The target was a cyclophilin TM1367-like domain-containing protein.

Target sequence: MVRRITITAGKARFEARANRWGGEIYFAIPVEAGVETGACEVVQAGEIGYWPPGSAFCIFFGRTPASEGEEIRAASAVNIVGRIEGGLDELWNVPNGAKISLRELSESLG

Starting nanobody, numbered sequentially along the chain: QVQLVESGGGLVQAGGSLRLSCAASGRTSSIASMGWFRQAPGKERDIVAAIMDFDSIIYYADSVKGRFTISRDNAKNTVYLQMNSLKPEDTAVYYCNAESEGSTSESDLYSWGQGTQVTVSS

In silico complex, binder last:
Amino acid sequence: MVRRITITAGKARFEARANRWGGEIYFAIPVEAGVETGACEVVQAGEIGYWPPGSAFCIFFGRTPASEGEEIRAASAVNIVGRIEGGLDELWNVPNGAKISLRELSESLG
Amino acid sequence: QVQLVESGGGLVQAGGSLRLSCAASGRTSSIASMGWFRQAPGKERDIVAAIMDFDSIIYYADSVKGRFTISRDNAKNTVYLQMNSLKPEDTAVYYCNAESEGSTSESDLYSWGQGTQVTVSS
């Protein structure tokens, strides 16, 4: 199940800069949460995680520096909160420091 | 390309301290993040500490929190690992790792140093 959220002071937007870590993009968000039951160190391509040590929103799409073999491995366990819809290949083109915007999609397709 | 050279390893008694250095050279303007990993004999390579550039996030493995401190000197393209209160279980080869920005190939994605041995005797 994919969740989409937008955090603003009365507006539907959050902005950050991407941190690249191999096949992972992550950035801090203003959410505090601990490690949940069922948190995973090894994740699947396209999964979105929340990483408590950095309060970070994480998008996984390939091997990271922590990976062994072909696994996709986070630095430590993450709470799986969603999954990317669509292809993942374009994520490899996102540079470190790229501007990231989050917003909630609440409208029907028109 | 980026080359990484670790230094500062050695033999130390339990309770002692060491400071590891990792100097980067080559295309250093492309370095996005740096960190330390370690591998003990017969074990998997584990992350020890990392510095993330844009959110000032510093990560430490639970086994080293409160004892190790990672820092970065961007002017020297060098990352450090200050290791205090060393224990025999910290014995490992320590590797420096750097992520190169703009890379789209896994062969160019990471740079690893040769490793520096840390041995902690009881």

Nothing here was measured: every structure and outcome was a computed prediction.

Computationally, the binder carrying D to F at position 55 and S to I at position 103 compared unfavorably with the starting design. Its D55, in CDR2, had hydrogen-bonded to target N19 and the A28 backbone, while its S103 only grazed target R20. The mutant could not be placed reliably, perhaps because a phenyl ring cannot make those bonds.

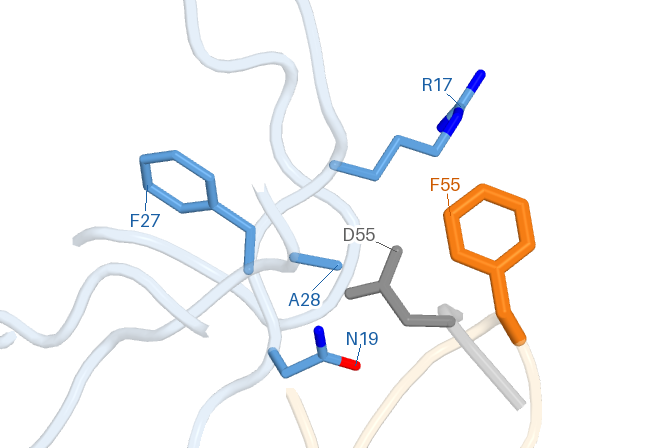
D to F at position 55 near target N19 and A28, overlaid on the earlier pose, with the old side chain gray, the new orange and target residues blue. Only one of the repeated predictions is pictured each time, with dashes for its possible hydrogen bonds; the discussion ignores those that don't recur across predictions.

After A to Q at position 32, M to I at position 52 and E to L at position 101, the binder was predicted to bind more loosely. Binder A32 and E101 had rested against target N96, and binder M52 against target Y26. No dependable pose emerged to show which swap was responsible.

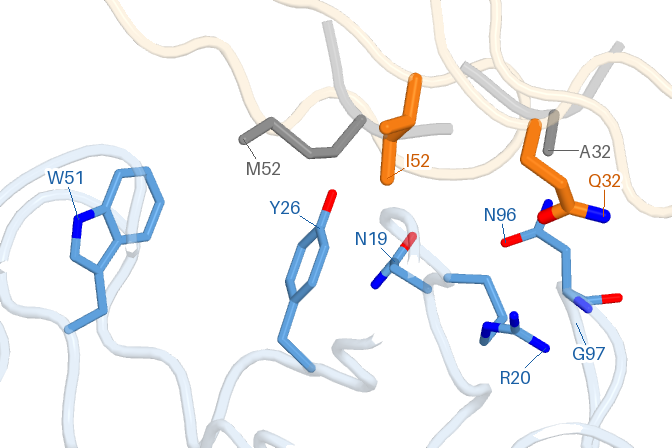
M to I at position 52 and A to Q at position 32, overlaid on the earlier pose near target Y26 and N96.

With E to G at position 101 and Y to F at position 110 swapped in, the nanobody ended up a stronger predicted binder. Its F110 lacked tyrosine's hydrogen bond to the target R63 backbone but lay against target G22, R63, T64 and P65, suggesting that the ring mattered more than the hydroxyl. Glycine removed a side chain beside target N96, and binder N97 gained contact with target P65. Both CDR3 swaps were kept.

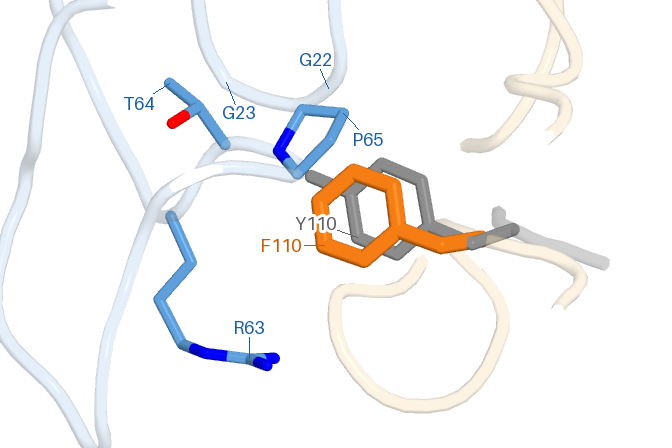
Y to F at position 110, with target G22, R63, T64 and P65.

Predicted affinity after D to R at position 53, N to S at position 97 and L to Y at position 109 stood far below that of the best design so far. Binder D53 had hydrogen-bonded to target N96, and the other two residues had covered target P65, R63 and W92. The new pose was uncertain, but a long, positive arginine may have disrupted that bond.

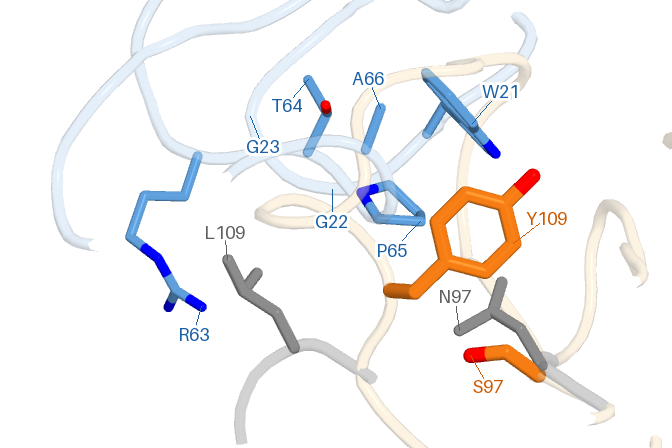
L to Y at position 109 and N to S at position 97, overlaid on the earlier pose near target R63 and P65.

The mutant with I to F at position 57, I to R at position 58 and E to D at position 99 showed better modelled binding. Binder F57 still met target W51 and G54 and added P53, plausibly because aromatic rings sit well against proline. The shorter D99 preserved the binder's hydrogen bond to the target G22 backbone. Binder R58 made no lasting contact, and its neighbor Y59 left target A75 and S76. All three swaps were carried forward.

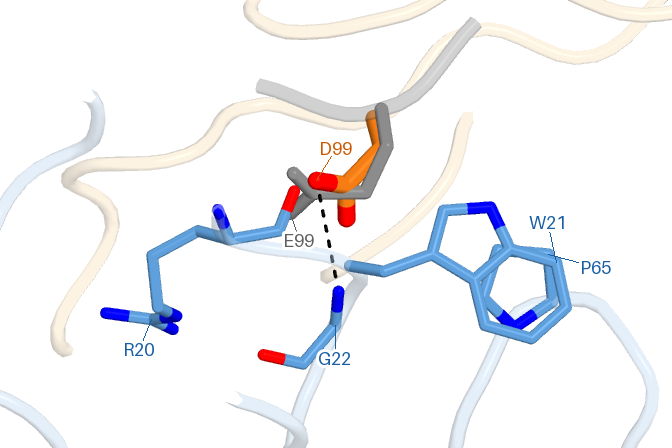
E to D at position 99, with target W21, G22 and P65.

Swapping F to N at position 54 and Y to G at position 59 seemed to diminish predicted affinity sharply. Binder F54 had leaned on target N96 and G97, and binder Y59 on target W51 and P53. Removing both rings probably cost buried surface, and the mutant found no convincing pose.

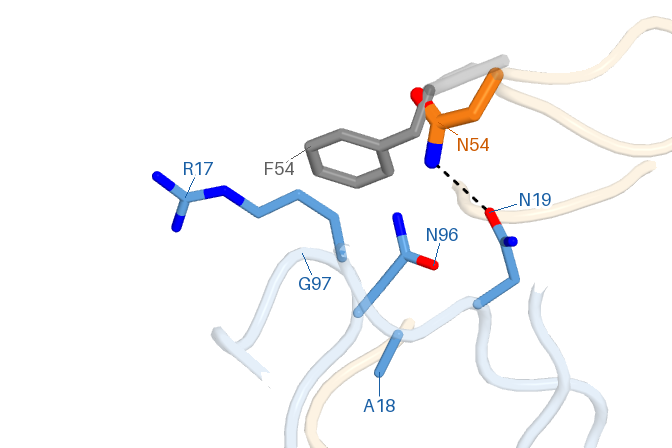
F to N at position 54, with target N19, N96 and G97.

Computationally, the binder carrying A to V at position 32, D to E at position 99 and G to Y at position 101 bound far less favorably than the best design so far. The backbone of binder G101 had hydrogen-bonded to target R20 and N96, a close approach that tyrosine might obstruct. Glutamate had fitted at 99 before, but valine could also have crowded target N96. The pose was too uncertain to tell.

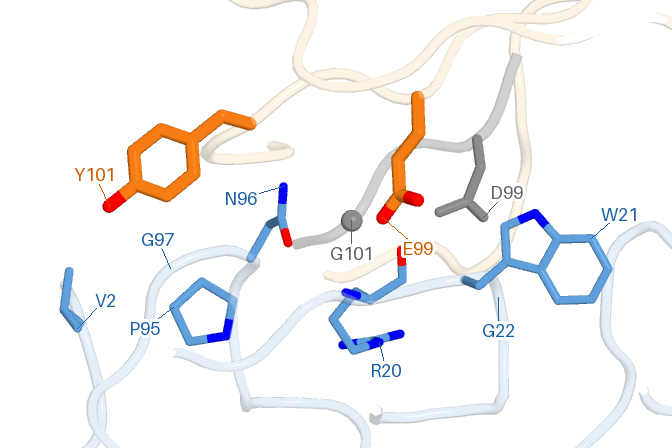
D to E at position 99 and G to Y at position 101, with target R20, W21 and N96.

After Y to H at position 59, N to L at position 97 and L to F at position 109, the binder was expected to hold more loosely. Its H59 retained target W51 but lost P53, while its F109 stayed on target W92. Binder L97, S33 and F37 all gained packing against target W21, so extra contacts did not guarantee improvement.

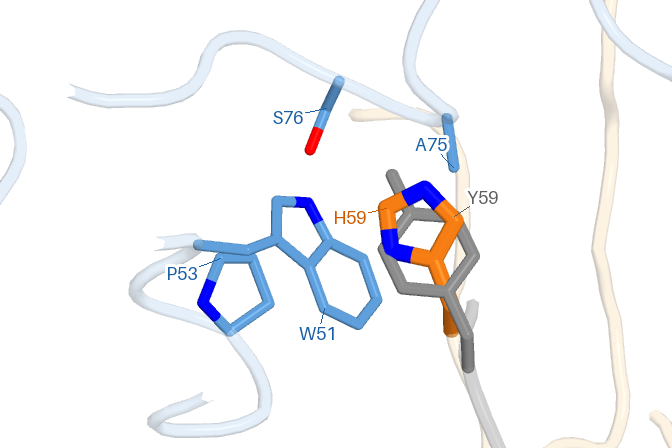
Y to H at position 59, with target W51 and P53.

With M to I at position 52, D to S at position 55 and Y to F at position 59, the nanobody ended up a weaker predicted binder. Its I52 traded target W21 for N19, and its S55 made no steady contact. Binder F59 added target A75 and S76, which perhaps could not offset the lost packing on tryptophan.

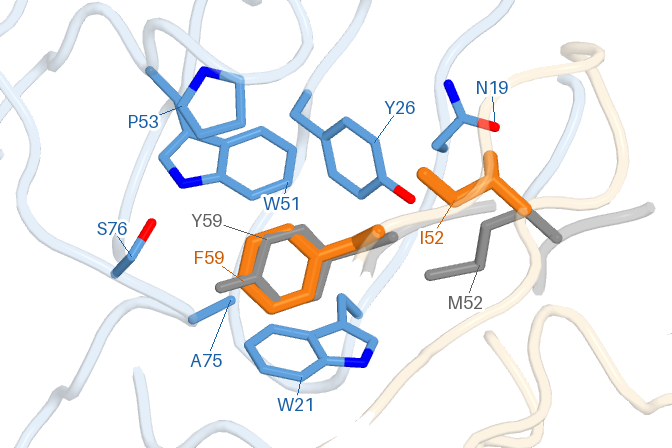
Y to F at position 59 and M to I at position 52, with target W21, Y26, W51 and P53.

Computed affinity after A to D at position 32 stood about level with that of the best design so far. Either side chain touched target N96, suggesting that this polar spot tolerated a small charged group without rewarding it. Alanine stayed.

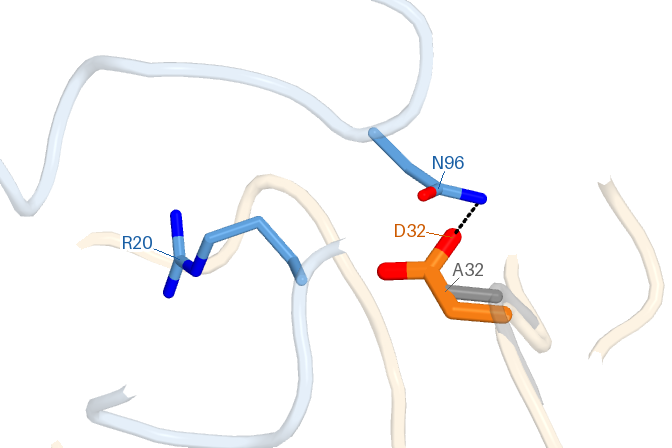
A to D at position 32, with target R20 and N96.

The mutant with S to L at position 33 showed poorer predicted binding. Serine in CDR1 had only brushed target W21, whereas leucine packed against it. The contacts did not explain the loss, though room beside that ring may have been limited.

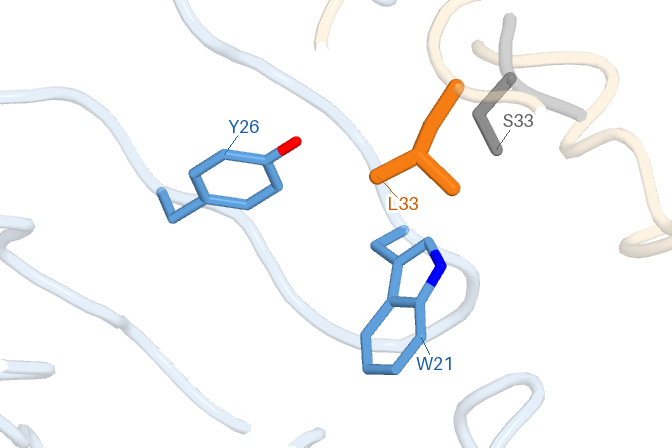
S to L at position 33, with target W21 and Y26.

Swapping Y to I at position 59 and G to K at position 102 appeared to lower modelled affinity. Binder positions 59 and 57 both lost target P53, and binder D99 slipped off target W21, although binder L109 gained target R63. Lysine, like glycine, merely skimmed target P95. The tyrosine ring may therefore have helped seat its neighbors.

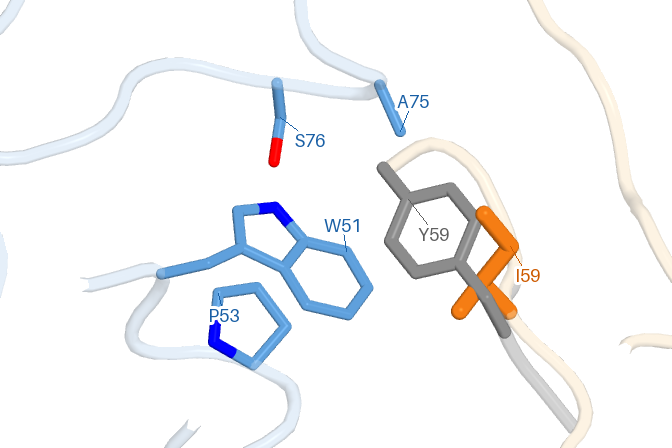
Y to I at position 59, with target W51 and P53.

Computationally, the binder carrying Y to D at position 59, N to M at position 97 and F to I at position 110 compared very poorly with the best design so far. No trustworthy pose remained. One lost ring had covered target W51 and P53, an unpromising place for a charge, and the other had shared target P65 with binder N97.

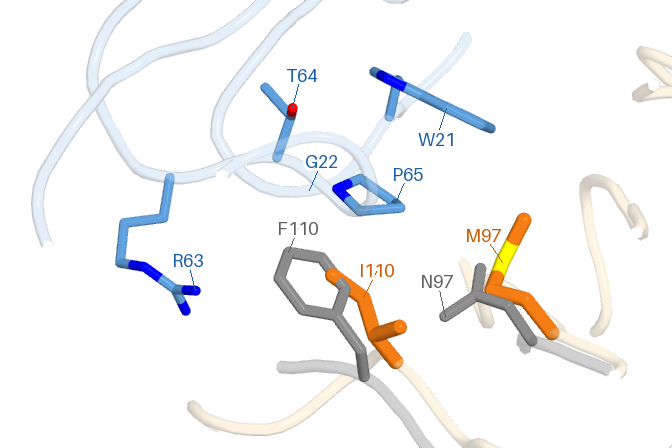
F to I at position 110 and N to M at position 97, with target G22, T64 and P65.

After M to L at position 52 and Y to R at position 59, the binder was predicted to bind much more loosely. The old side chains had lain against target W21, Y26, W51 and P53. Branching or charge may have suited this ring-rich surface badly, but the mutant's placement was unreliable.

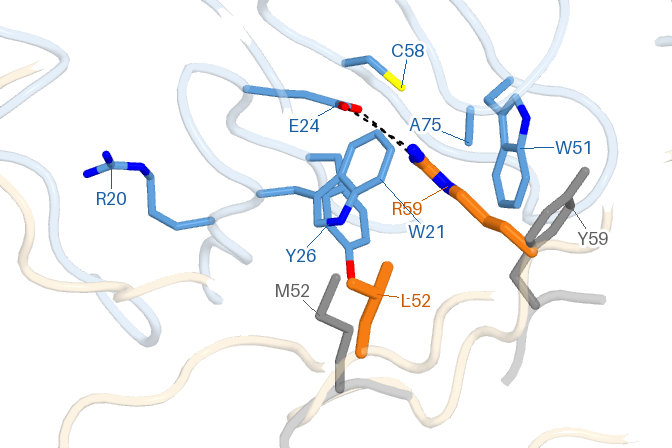
Y to R at position 59 and M to L at position 52, with target W21, Y26 and W51.

With M to F at position 52 alone, the nanobody ended up a stronger predicted binder. Phenylalanine held target W21 and Y26 and also reached W51, probably filling that aromatic cluster better. Binder F54 shifted from target N96 and G97 to Y26 and G54, binder Y59 regained target S76, and binder A32 left target N96. The swap was kept.

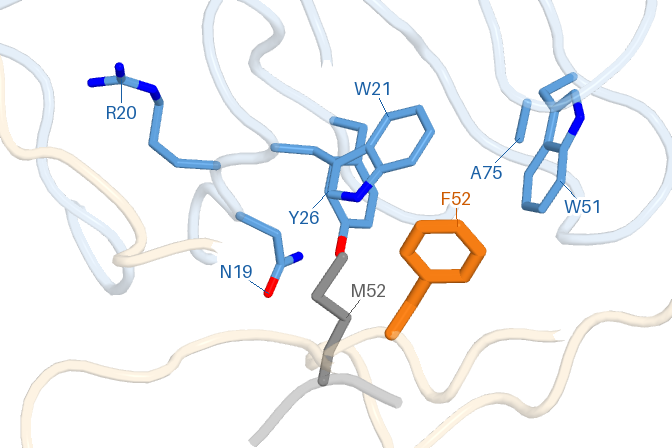
M to F at position 52, with target W21, Y26 and W51.

Predicted affinity after F to I at position 52, F to W at position 57 and Y to T at position 59 fell far below that of the best design so far. All three original rings had touched target W51. Removing two and enlarging the third plausibly spoiled their fit, though no clear pose was available to confirm it.

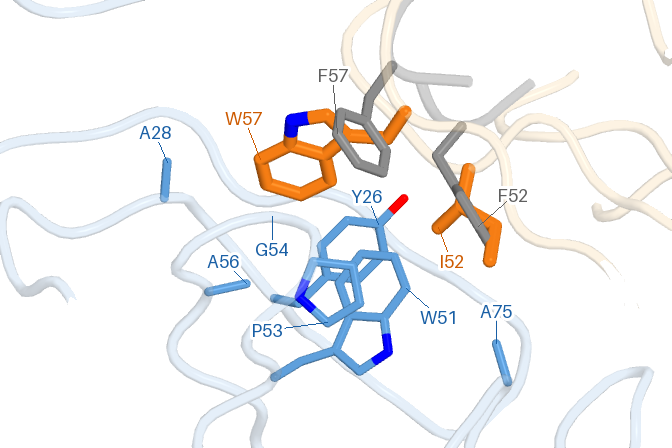
F to W at position 57 and F to I at position 52, with target Y26, W51 and P53.

The mutant with F to I at position 52 and T to S at position 104 showed much poorer computed binding. Isoleucine touched target N19 and Y26 but missed both W21 and W51, and binder D53 lost its hydrogen bond to target N96. Since binder T104 had scarcely reached target W92 and N93, position 52 was the likelier cause.

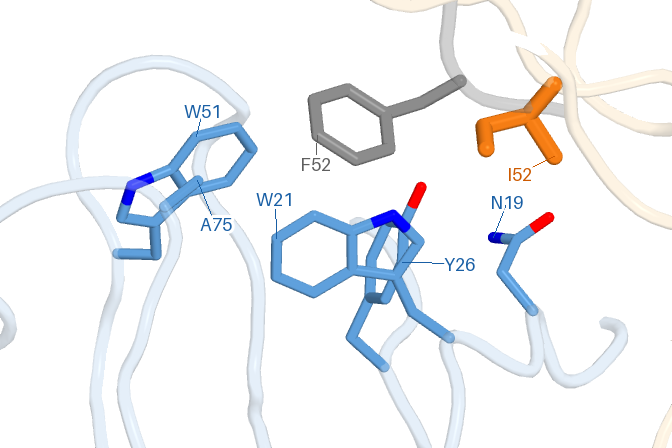
F to I at position 52, with target N19, W21, Y26 and W51.

Swapping S to A at position 33, F to L at position 54 and L to A at position 109 seemed to enhance predicted affinity. Binder L54 kept target Y26 and G54 and added F27, A28, W51 and A56, perhaps settling where a flat ring could not. The backbone of binder D53 gained a hydrogen bond to target N19. Binder A33 made only light contact, and A109 gave up target W92. All three swaps were retained, their separate contributions unknown.

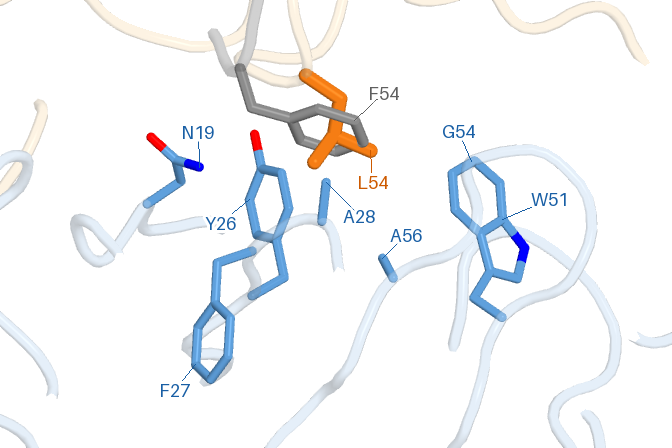
F to L at position 54, with target Y26, F27, A28, W51 and A56.

This mutant was the best overall, predicted to bind far better than the start: QVQLVESGGGLVQAGGSLRLSCAASGRTSSIAAMGWFRQAPGKERDIVAAIFDLDSFRYYADSVKGRFTISRDNAKNTVYLQMNSLKPEDTAVYYCNADSGGSTSESDAFSWGQGTQVTVSS

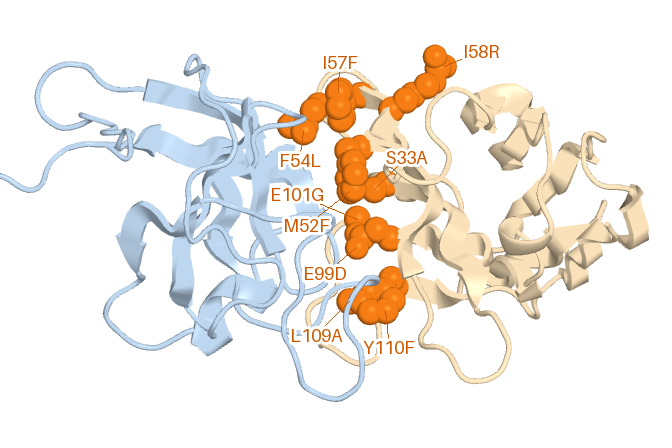
The final complex, with the target pale blue, the binder pale orange and side chains changed from the start as orange spheres.

Against this target, the predictions favored a hydrophobic CDR2 covering target W21, Y26, W51 and P53. On the binder, that meant phenylalanine at 52, the only gain isolated by a single swap, alongside leucine at 54 and aromatic rings at 57 and 59. A second patch, around target P65, took the binder's F37, F110 and W112. Short residues supplied hydrogen bonds: binder D53 and the G101 backbone to target N96, and binder D99 to the target G22 backbone.

The predictions disfavored leucine at binder position 33. They also argued against branched aliphatic residues at 52, large hydrophobic residues at 101 and replacing Y59, although those swaps were only ever tried together with others.